Substitutions in an antibody Fv against a heterokaryon incompatibility protein

The target was a heterokaryon incompatibility domain-containing protein from Pezizomycotina.

Target sequence: MTTYTLSIVVYGEGDDPNNRSHWAIVFHGAGADRGNLLQVSLIDRDRLWYQFDRRDDIAILSQNSEGYFQVATLTASQRVQAISIISKEPPPRNGRDRCQDWTMNCLIALEAEDLVPPGTSEWINGLVGRSATGLAQAVGGRWIANSR

Starting VH and VL, each numbered sequentially: VH: QVQLLESGGKLVKPGGSLRLSCAASGFTFSVFNMIWIRQAPGKGLEWISYIIGDDGATIYADSLMGRFTISRDNAKNSLYLQMNSLRTEDTAVYYCARDRLRVRYSDNDDGLFIHWGQGTLVTVSS VL: DIVMTQSPLSLPVTPGEPASISCRSSQSLLYNYLENELEWYLQKPGQSPQLLIYLASNRASGVPDRFSGSGSGTDFTLKISRVEAEDAGVYYCMQTVEAPRTFGGGTKVEIK

Co-folded model of the target and the binder:
Amino acid sequence: MTTYTLSIVVYGEGDDPNNRSHWAIVFHGAGADRGNLLQVSLIDRDRLWYQFDRRDDIAILSQNSEGYFQVATLTASQRVQAISIISKEPPPRNGRDRCQDWTMNCLIALEAEDLVPPGTSEWINGLVGRSATGLAQAVGGRWIANSR
Amino acid sequence: QVQLLESGGKLVKPGGSLRLSCAASGFTFSVFNMIWIRQAPGKGLEWISYIIGDDGATIYADSLMGRFTISRDNAKNSLYLQMNSLRTEDTAVYYCARDRLRVRYSDNDDGLFIHWGQGTLVTVSS
Amino acid sequence: DIVMTQSPLSLPVTPGEPASISCRSSQSLLYNYLENELEWYLQKPGQSPQLLIYLASNRASGVPDRFSGSGSGTDFTLKISRVEAEDAGVYYCMQTVEAPRTFGGGTKVEIK
């Protein structure tokens, strides 16, 4: 049975509370260096308006990523369902929520459908706002650093 | 090949209204956010408005004071700019533009930068 | 709004000599994916603007390698290593980090 990993990719150190790291969700095979990335991209900094953004067959780590950490393992059919749910999550438009908040809403929706383990959203909520260094410490062995 | 063809520019009296159109071809119109940009004679470039491809949300330059409305019809591959209460300061060449993607689907750079139309002249004069 | 300031306003250049154009932003253009959200354009007389450089340093397809962009944060430079006659026109920088997308005032490059 083919399985996929749901991971969170972290862009930027994010040690300034006014400039937190950017988060993206990626689905990838075990040990794969490429995957399907789902995120929201900022389109207006003043209004904090975001747009849904999907990239297929991209490198998980890029020049600007700090690393990523593994969140859950899904079957192929669970992955298809998870992508559908994430793609329908409304992008932030309220002038307050950012990409990490959208990611949290995605994980809450996935947990409600039993696509990630119980307790996943509570665990990830405790990571919101942390720097990339703080994230790496908190998630331990799940962290895969960008060796740039 | 990406093509953007503006039309509708003409001479209009102050206080009048005018609708500009932009016909798009050579790309999947609904995927891209679209922009209107203008250039007054002898002046620099001024961004006017932006419309998002997927939900149609719009953003306007504050200087327009609610006089302009951007819209799109994805079934017709068309972008529009409705201009009301025109002033002499609105005299410009108006450009339709296809915004760049913040997402890369391939290694080519077709979607990595803004594509511009050739422009249509609007003259606002008594 | 992010204010974009270009210098010089006018740049007369002898063919074969280098040229350098400066663009400064009122706020950092480094955002989101840690990319500098800046583009450079050339507008030849009677034409729409043509893209030269995107994301501060990447040449668009078909742009000669004599054009290069550099800089980060708030300070950016476009260089032409050896100016040719067809390089004449007005050069603009533009930030793409937020709406309204804003342009520099332009630099007119003239071939002497």

Every structure and outcome here was computed, and no binding was measured.

1. VL Y31N, in CDR-L1, ranked worse than the starting design, which remained the baseline. The tyrosine had rested against target L42, a natural partner for an aromatic ring. The mutant could not be placed reliably on the target, so its contacts offered no explanation.

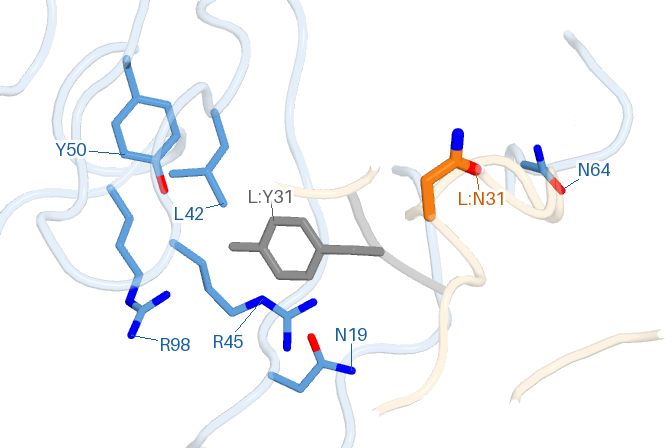
VL Y31N laid onto the earlier pose near target L42 and N64, with the old side chain gray, the new one orange and target residues blue. These views use one predicted model apiece and draw its polar contacts as dashes; the text follows the consensus of the predictions, so the two can differ.

2. VL Y31N with VL L34D, both in CDR-L1, ranked better. VL L34 had only grazed target N64, whereas the aspartate lay against target S62 and Q63 and hydrogen-bonded to the Q63 backbone. The pose shifted, and VL N31 made a backbone hydrogen bond with target N64. Since Y31N alone had ranked worse, the gain probably depended on giving this polar loop an aspartate partner. Both substitutions entered the baseline.

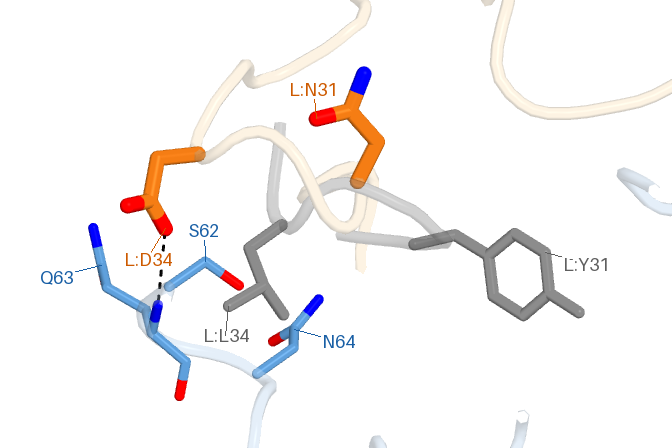
VL L34D and Y31N beside target S62, Q63 and N64, with the old binder laid onto the new pose.

3. With VL L30I, in CDR-L1, predicted affinity decreased, and the baseline stood. The leucine had fitted against target Q63 and N64, with a backbone hydrogen bond to N64, while isoleucine hardly reached either. Branching closer to the backbone may have spoiled that fit.

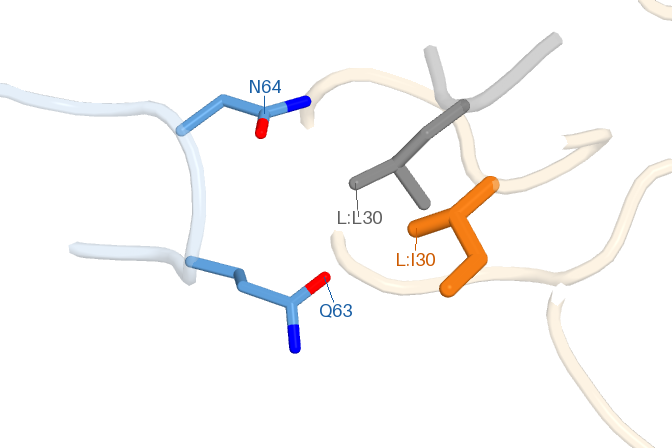
VL L30I beside target Q63 and N64.

4. VH Y105N in CDR-H3, with VL D34N in CDR-L1, ranked about the same and was not kept. In a different pose, VH 105 exchanged packing against target R54 for contact with target I58 and a hydrogen bond to the target A59 backbone. VL 34 lost its hold on the target loop, so gains and losses may have cancelled.

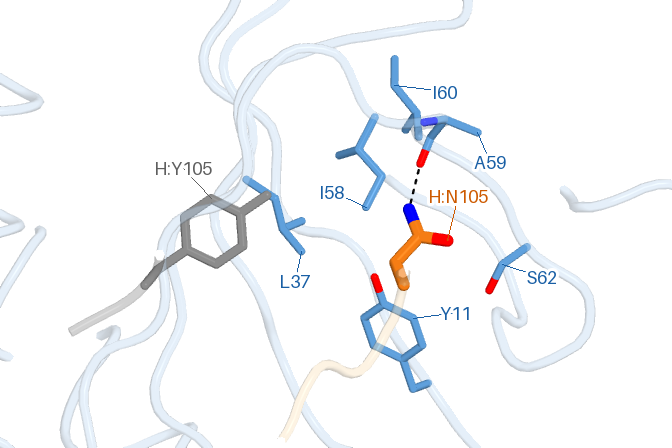
VH Y105N near target I58 and A59, with the old binder laid onto the new pose.

5. VL Y33I, in CDR-L1, ranked higher and joined the baseline. The tyrosine had touched target L37, R55 and I58 and hydrogen-bonded to target Q39 and D53, whereas isoleucine kept only the R55 contact. Elsewhere, VH R102 gained packing and a new hydrogen bond at target Q51 in place of a backbone one, and VH V103 reached target F52. The smaller residue may have let CDR-H3 settle better against that strand.

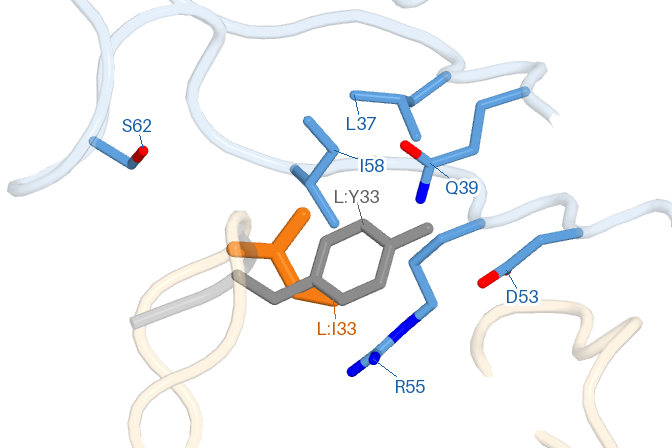
VL Y33I among target L37, Q39, D53, R55 and I58.

6. VH N33P in CDR-H1, with VH D54F in CDR-H2, was inferior by the score and was dropped. Both original residues had hydrogen-bonded to target Q51, and the aspartate had also formed a salt bridge with target R93. Neither replacement held a steady contact. Their side chains cannot supply those polar bonds, a plausible cause of the loss, although neither was tested alone.

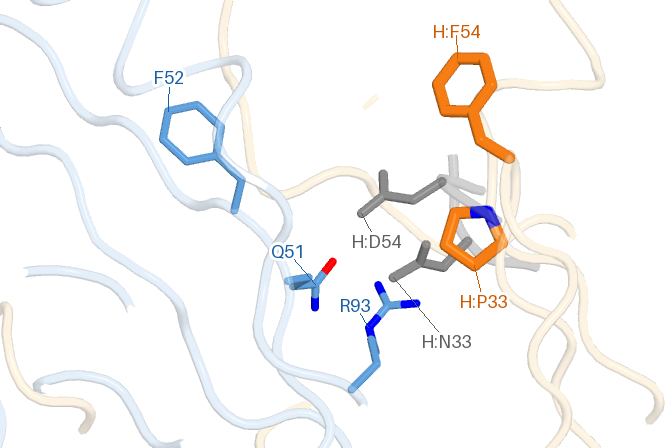
VH D54F and N33P near target Q51, F52 and R93.

7. VH L112Y, in CDR-H3, left predicted affinity essentially unchanged, and the leucine stayed. Neither residue engaged the target consistently, so the added ring and hydroxyl apparently had nothing to work with.

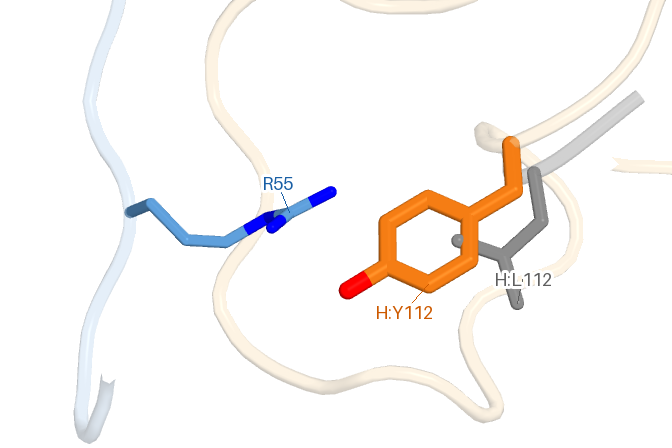
VH L112Y shown with target R55.

8. VH I59N, R102T and S106Y, with VL I33R, ranked far worse and were discarded. In the baseline, VH I59 in CDR-H2 touched target D44, VH R102 in CDR-H3 bonded to target Q51, and VL I33 leaned on target R55, while VH S106 had no regular partner. The mutant gave no trustworthy pose. An arginine beside target R55 could have been repelled, but the cause remained uncertain.

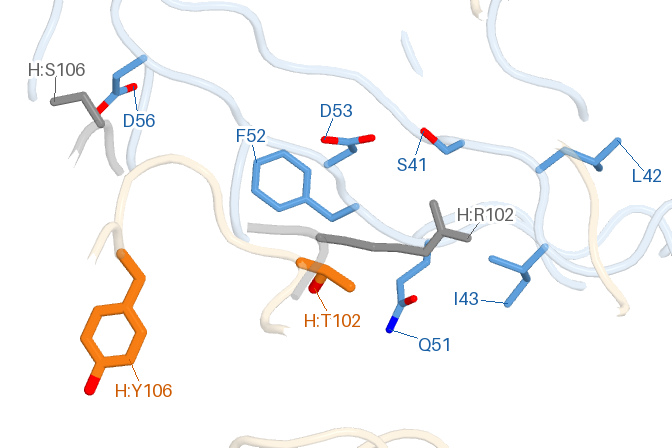
VH R102T and S106Y laid onto the earlier pose near target Q51, F52 and D53.

9. For VH D55T in CDR-H2, with VL D34L in CDR-L1, predicted affinity decreased sharply. The threonine gave up a salt bridge with target R93. As the pose shifted, the leucine met target Y11 and N64 but lacked the aspartate's hydrogen bond to the target Q63 backbone. The new packing apparently could not replace these polar contacts, and both aspartates were retained.

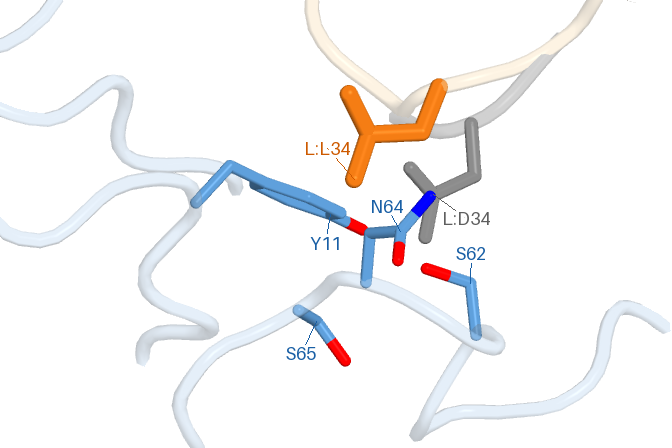
VL D34L near target Y11, S62 and N64, with the old binder laid onto the new pose.

10. VH N33G and T58S, with VL N32R and I33L, ranked far lower and were set aside. In CDR-L1, the arginine added contact with target H22, and the leucine spread from target R55 onto Y11, L37 and I58. However, VH 33 lost its hydrogen bond to target Q51, VH 58 its faint touch on target R47 and W49, and VL E98 its salt bridge with target R45. The polar losses may have outweighed the wider packing, though no single substitution could be blamed.

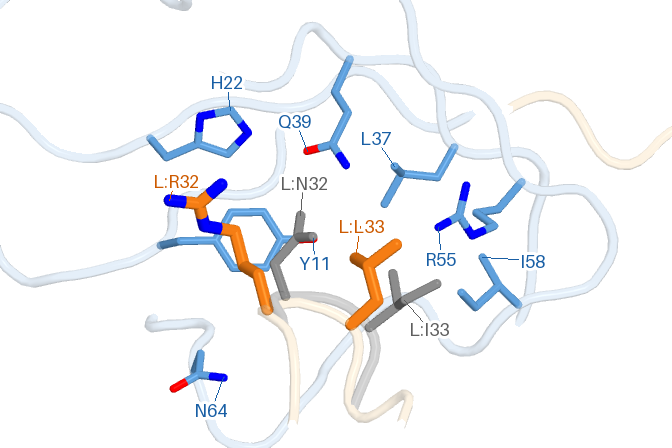
VL I33L and N32R among target Y11, H22, L37, R55 and I58.

11. VL D34L alone was far inferior by the score, leaving the baseline intact. The aspartate's contact with target S62 and hydrogen bond to the target Q63 backbone vanished, and leucine found no lasting partner. This substitution was therefore enough for a large loss without the VH D55T of mutant 9, probably because a hydrocarbon side chain cannot accept a hydrogen bond from the loop.

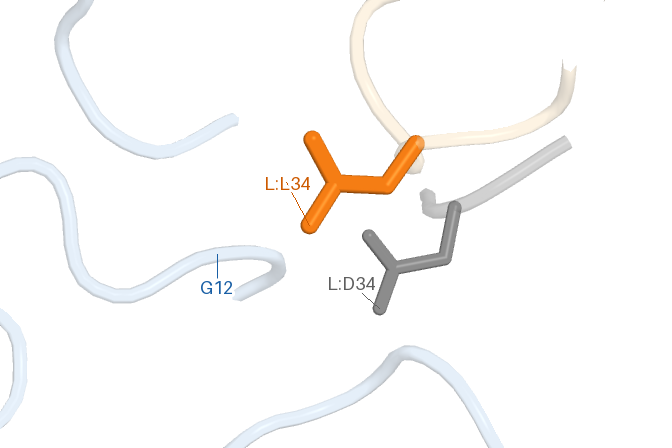
VL D34L near target G12, with the old binder laid onto the new pose.

12. VL E35F, in CDR-L1, ranked about level with the baseline and was not adopted. A salt bridge with target R55 gave way to ring packing against target R55 and I58, while several VH contacts rearranged. Arginine can pair with either a carboxylate or an aromatic face, which may explain the even trade.

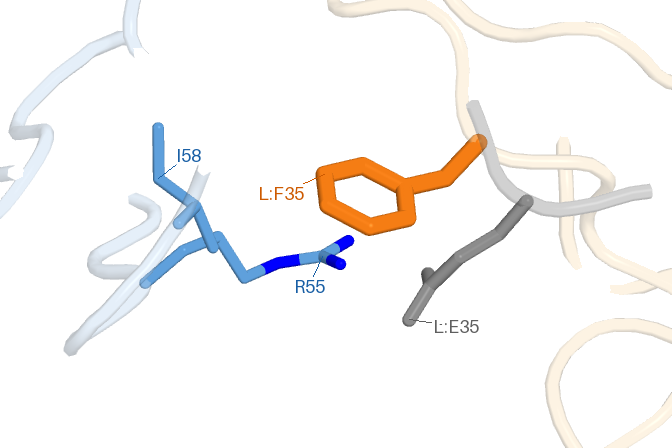
VL E35F beside target R55 and I58.

13. VL I33Y with VL D34E ranked much worse, and neither was kept. The tyrosine regained its hydrogen bonds to target Q39 and D53, but the CDR-H3 contacts acquired in mutant 5 disappeared. The glutamate still bonded to the target Q63 backbone. Undoing Y33I probably accounted for part of the drop, but the contacts did not explain its size.

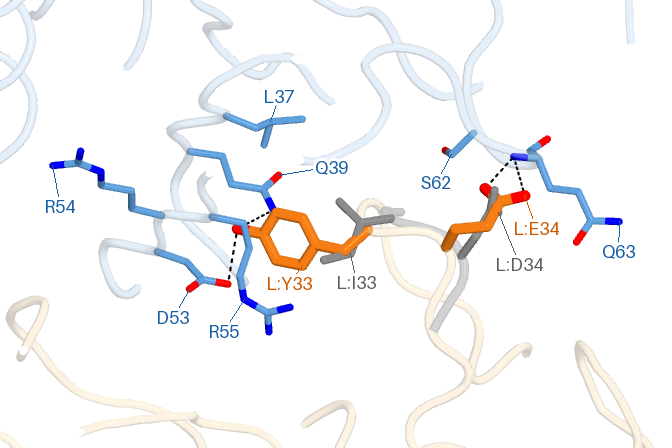
VL I33Y and D34E near target Q39, D53, R55, S62 and Q63.

14. After VH R104T, in CDR-H3, predicted affinity was about the same, and the baseline held. The arginine had made a backbone-to-backbone hydrogen bond with target R54 and lain against target R55, bringing positive charges close together. Threonine merely brushed target S87. Relief from repulsion, or new VH contacts with target I43, D53 and R93, may have offset the losses.

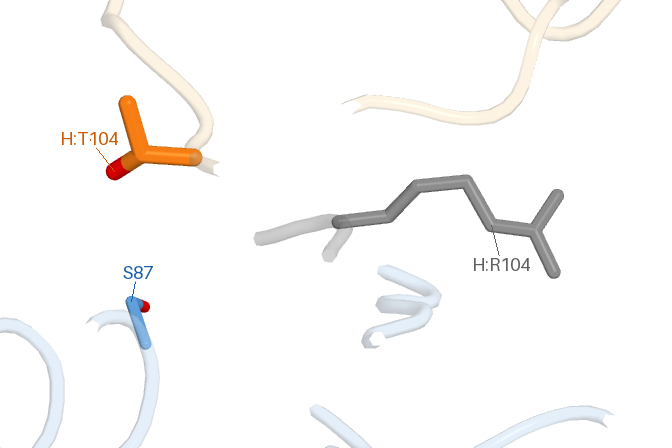
VH R104T near target S87, with the old binder laid onto the new pose.

15. With VH D54T, R104Y and Y105R, plus VL N32F, predicted affinity increased, and all four entered the baseline. VH Y104 kept the backbone bond to target R54 and the packing against target R55 without the like charge. VL F32 preserved contacts with target Y11 and S62 and added target H22. Meanwhile, VH T54 lost the bonds to target Q51 and R93, and VH R105 left target R54. The two new rings plausibly supplied the gain, but neither was isolated.

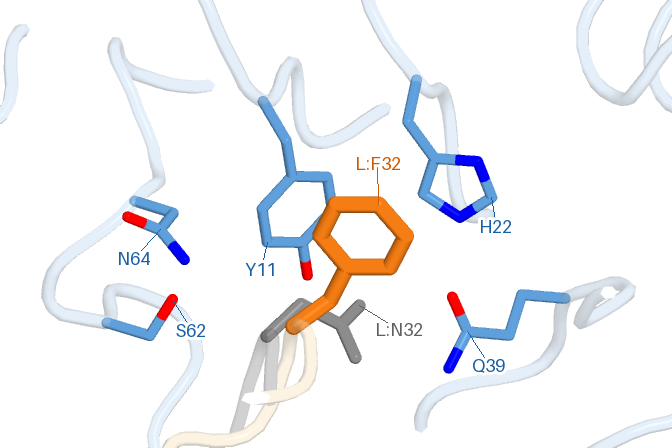
VL N32F among target Y11, H22 and S62.

16. VH Y104R in CDR-H3, with VL V97L in CDR-L3, ranked far lower and was rejected. The arginine made backbone hydrogen bonds with target R54 and D56 but again put positive charge next to target R55. VL 97 only skimmed target L42 as either residue. Repulsion seemed the likelier cause, although the second substitution and the neutral result of mutant 14 left room for doubt.

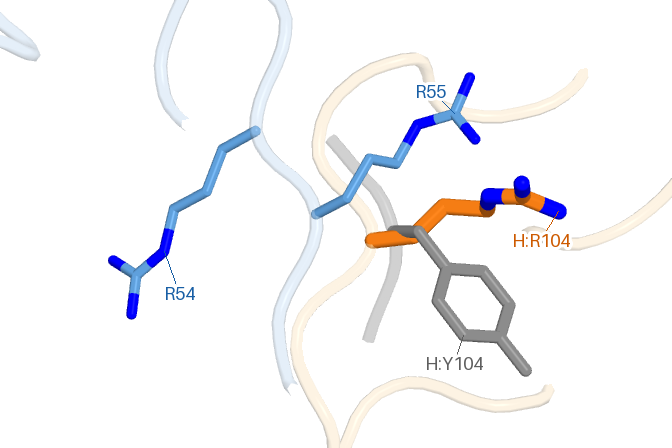
VH Y104R beside target R54 and R55.

17. VH L112N, with VL F32N, I33Y and D34E, was greatly inferior by the score and was not carried forward. The pose shifted, and VH 112 lost its slight contact with target R55. VL 32 left target Y11 and H22, VL 33 moved from target R55 and I58 to H22 and the L42 backbone, and VL E34 landed near the like charge of target D15. Displacement of CDR-L1 as a whole probably contributed to the loss.

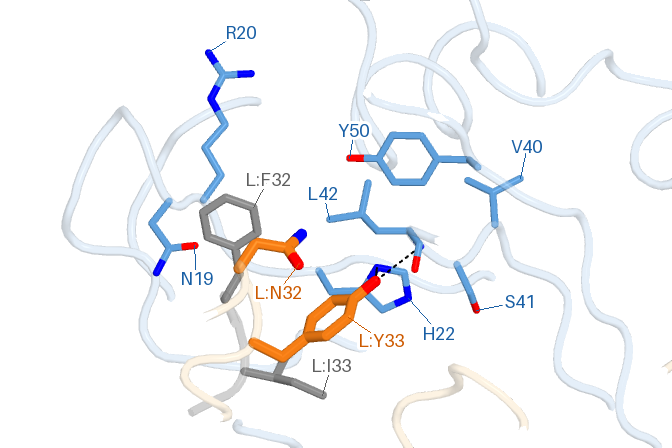
VL I33Y and F32N near target N19, R20, H22 and L42, with the old binder laid onto the new pose.

Mutant 15 was the best design overall, ranking far better than the start, with a confidently predicted interface. It carried VH D54T, R104Y and Y105R, and VL Y31N, N32F, Y33I and L34D.

Final sequences: VH: QVQLLESGGKLVKPGGSLRLSCAASGFTFSVFNMIWIRQAPGKGLEWISYIIGTDGATIYADSLMGRFTISRDNAKNSLYLQMNSLRTEDTAVYYCARDRLRVYRSDNDDGLFIHWGQGTLVTVSS VL: DIVMTQSPLSLPVTPGEPASISCRSSQSLLNFIDENELEWYLQKPGQSPQLLIYLASNRASGVPDRFSGSGSGTDFTLKISRVEAEDAGVYYCMQTVEAPRTFGGGTKVEIK

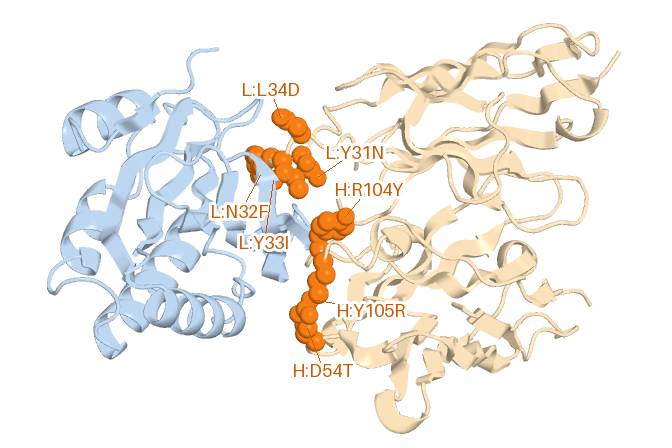
The final complex, with the target pale blue, the binder pale orange and side chains that differ from the start as orange spheres.

The predictions favored an interface built around CDR-L1 and CDR-H3. In CDR-L1, the best-supported choices were aspartate at VL 34, bonded to the target Q63 backbone, and isoleucine over tyrosine at VL 33, beside target R55. Leucine was preferred to isoleucine at VL 30, while VL 35 accepted either an acid or a ring. Evidence from combined substitutions also favored aromatic residues at VL 32, against target Y11 and H22, and at VH 104, against target R55, with the CDR-H3 backbone bonded to target R54.

Around this core, the favored design kept VH N33 bonded to target Q51, acids at VH 55 and VL 98 facing target R93 and R45, and hydrophobic CDR-H2 residues over target I43 and W49. The predictions argued against leucine at VL 34 and, less firmly, against adding positive charge near target R55 or removing the polar side chain at VH 33. Extra packing did not raise the ranking when those polar anchors were lost.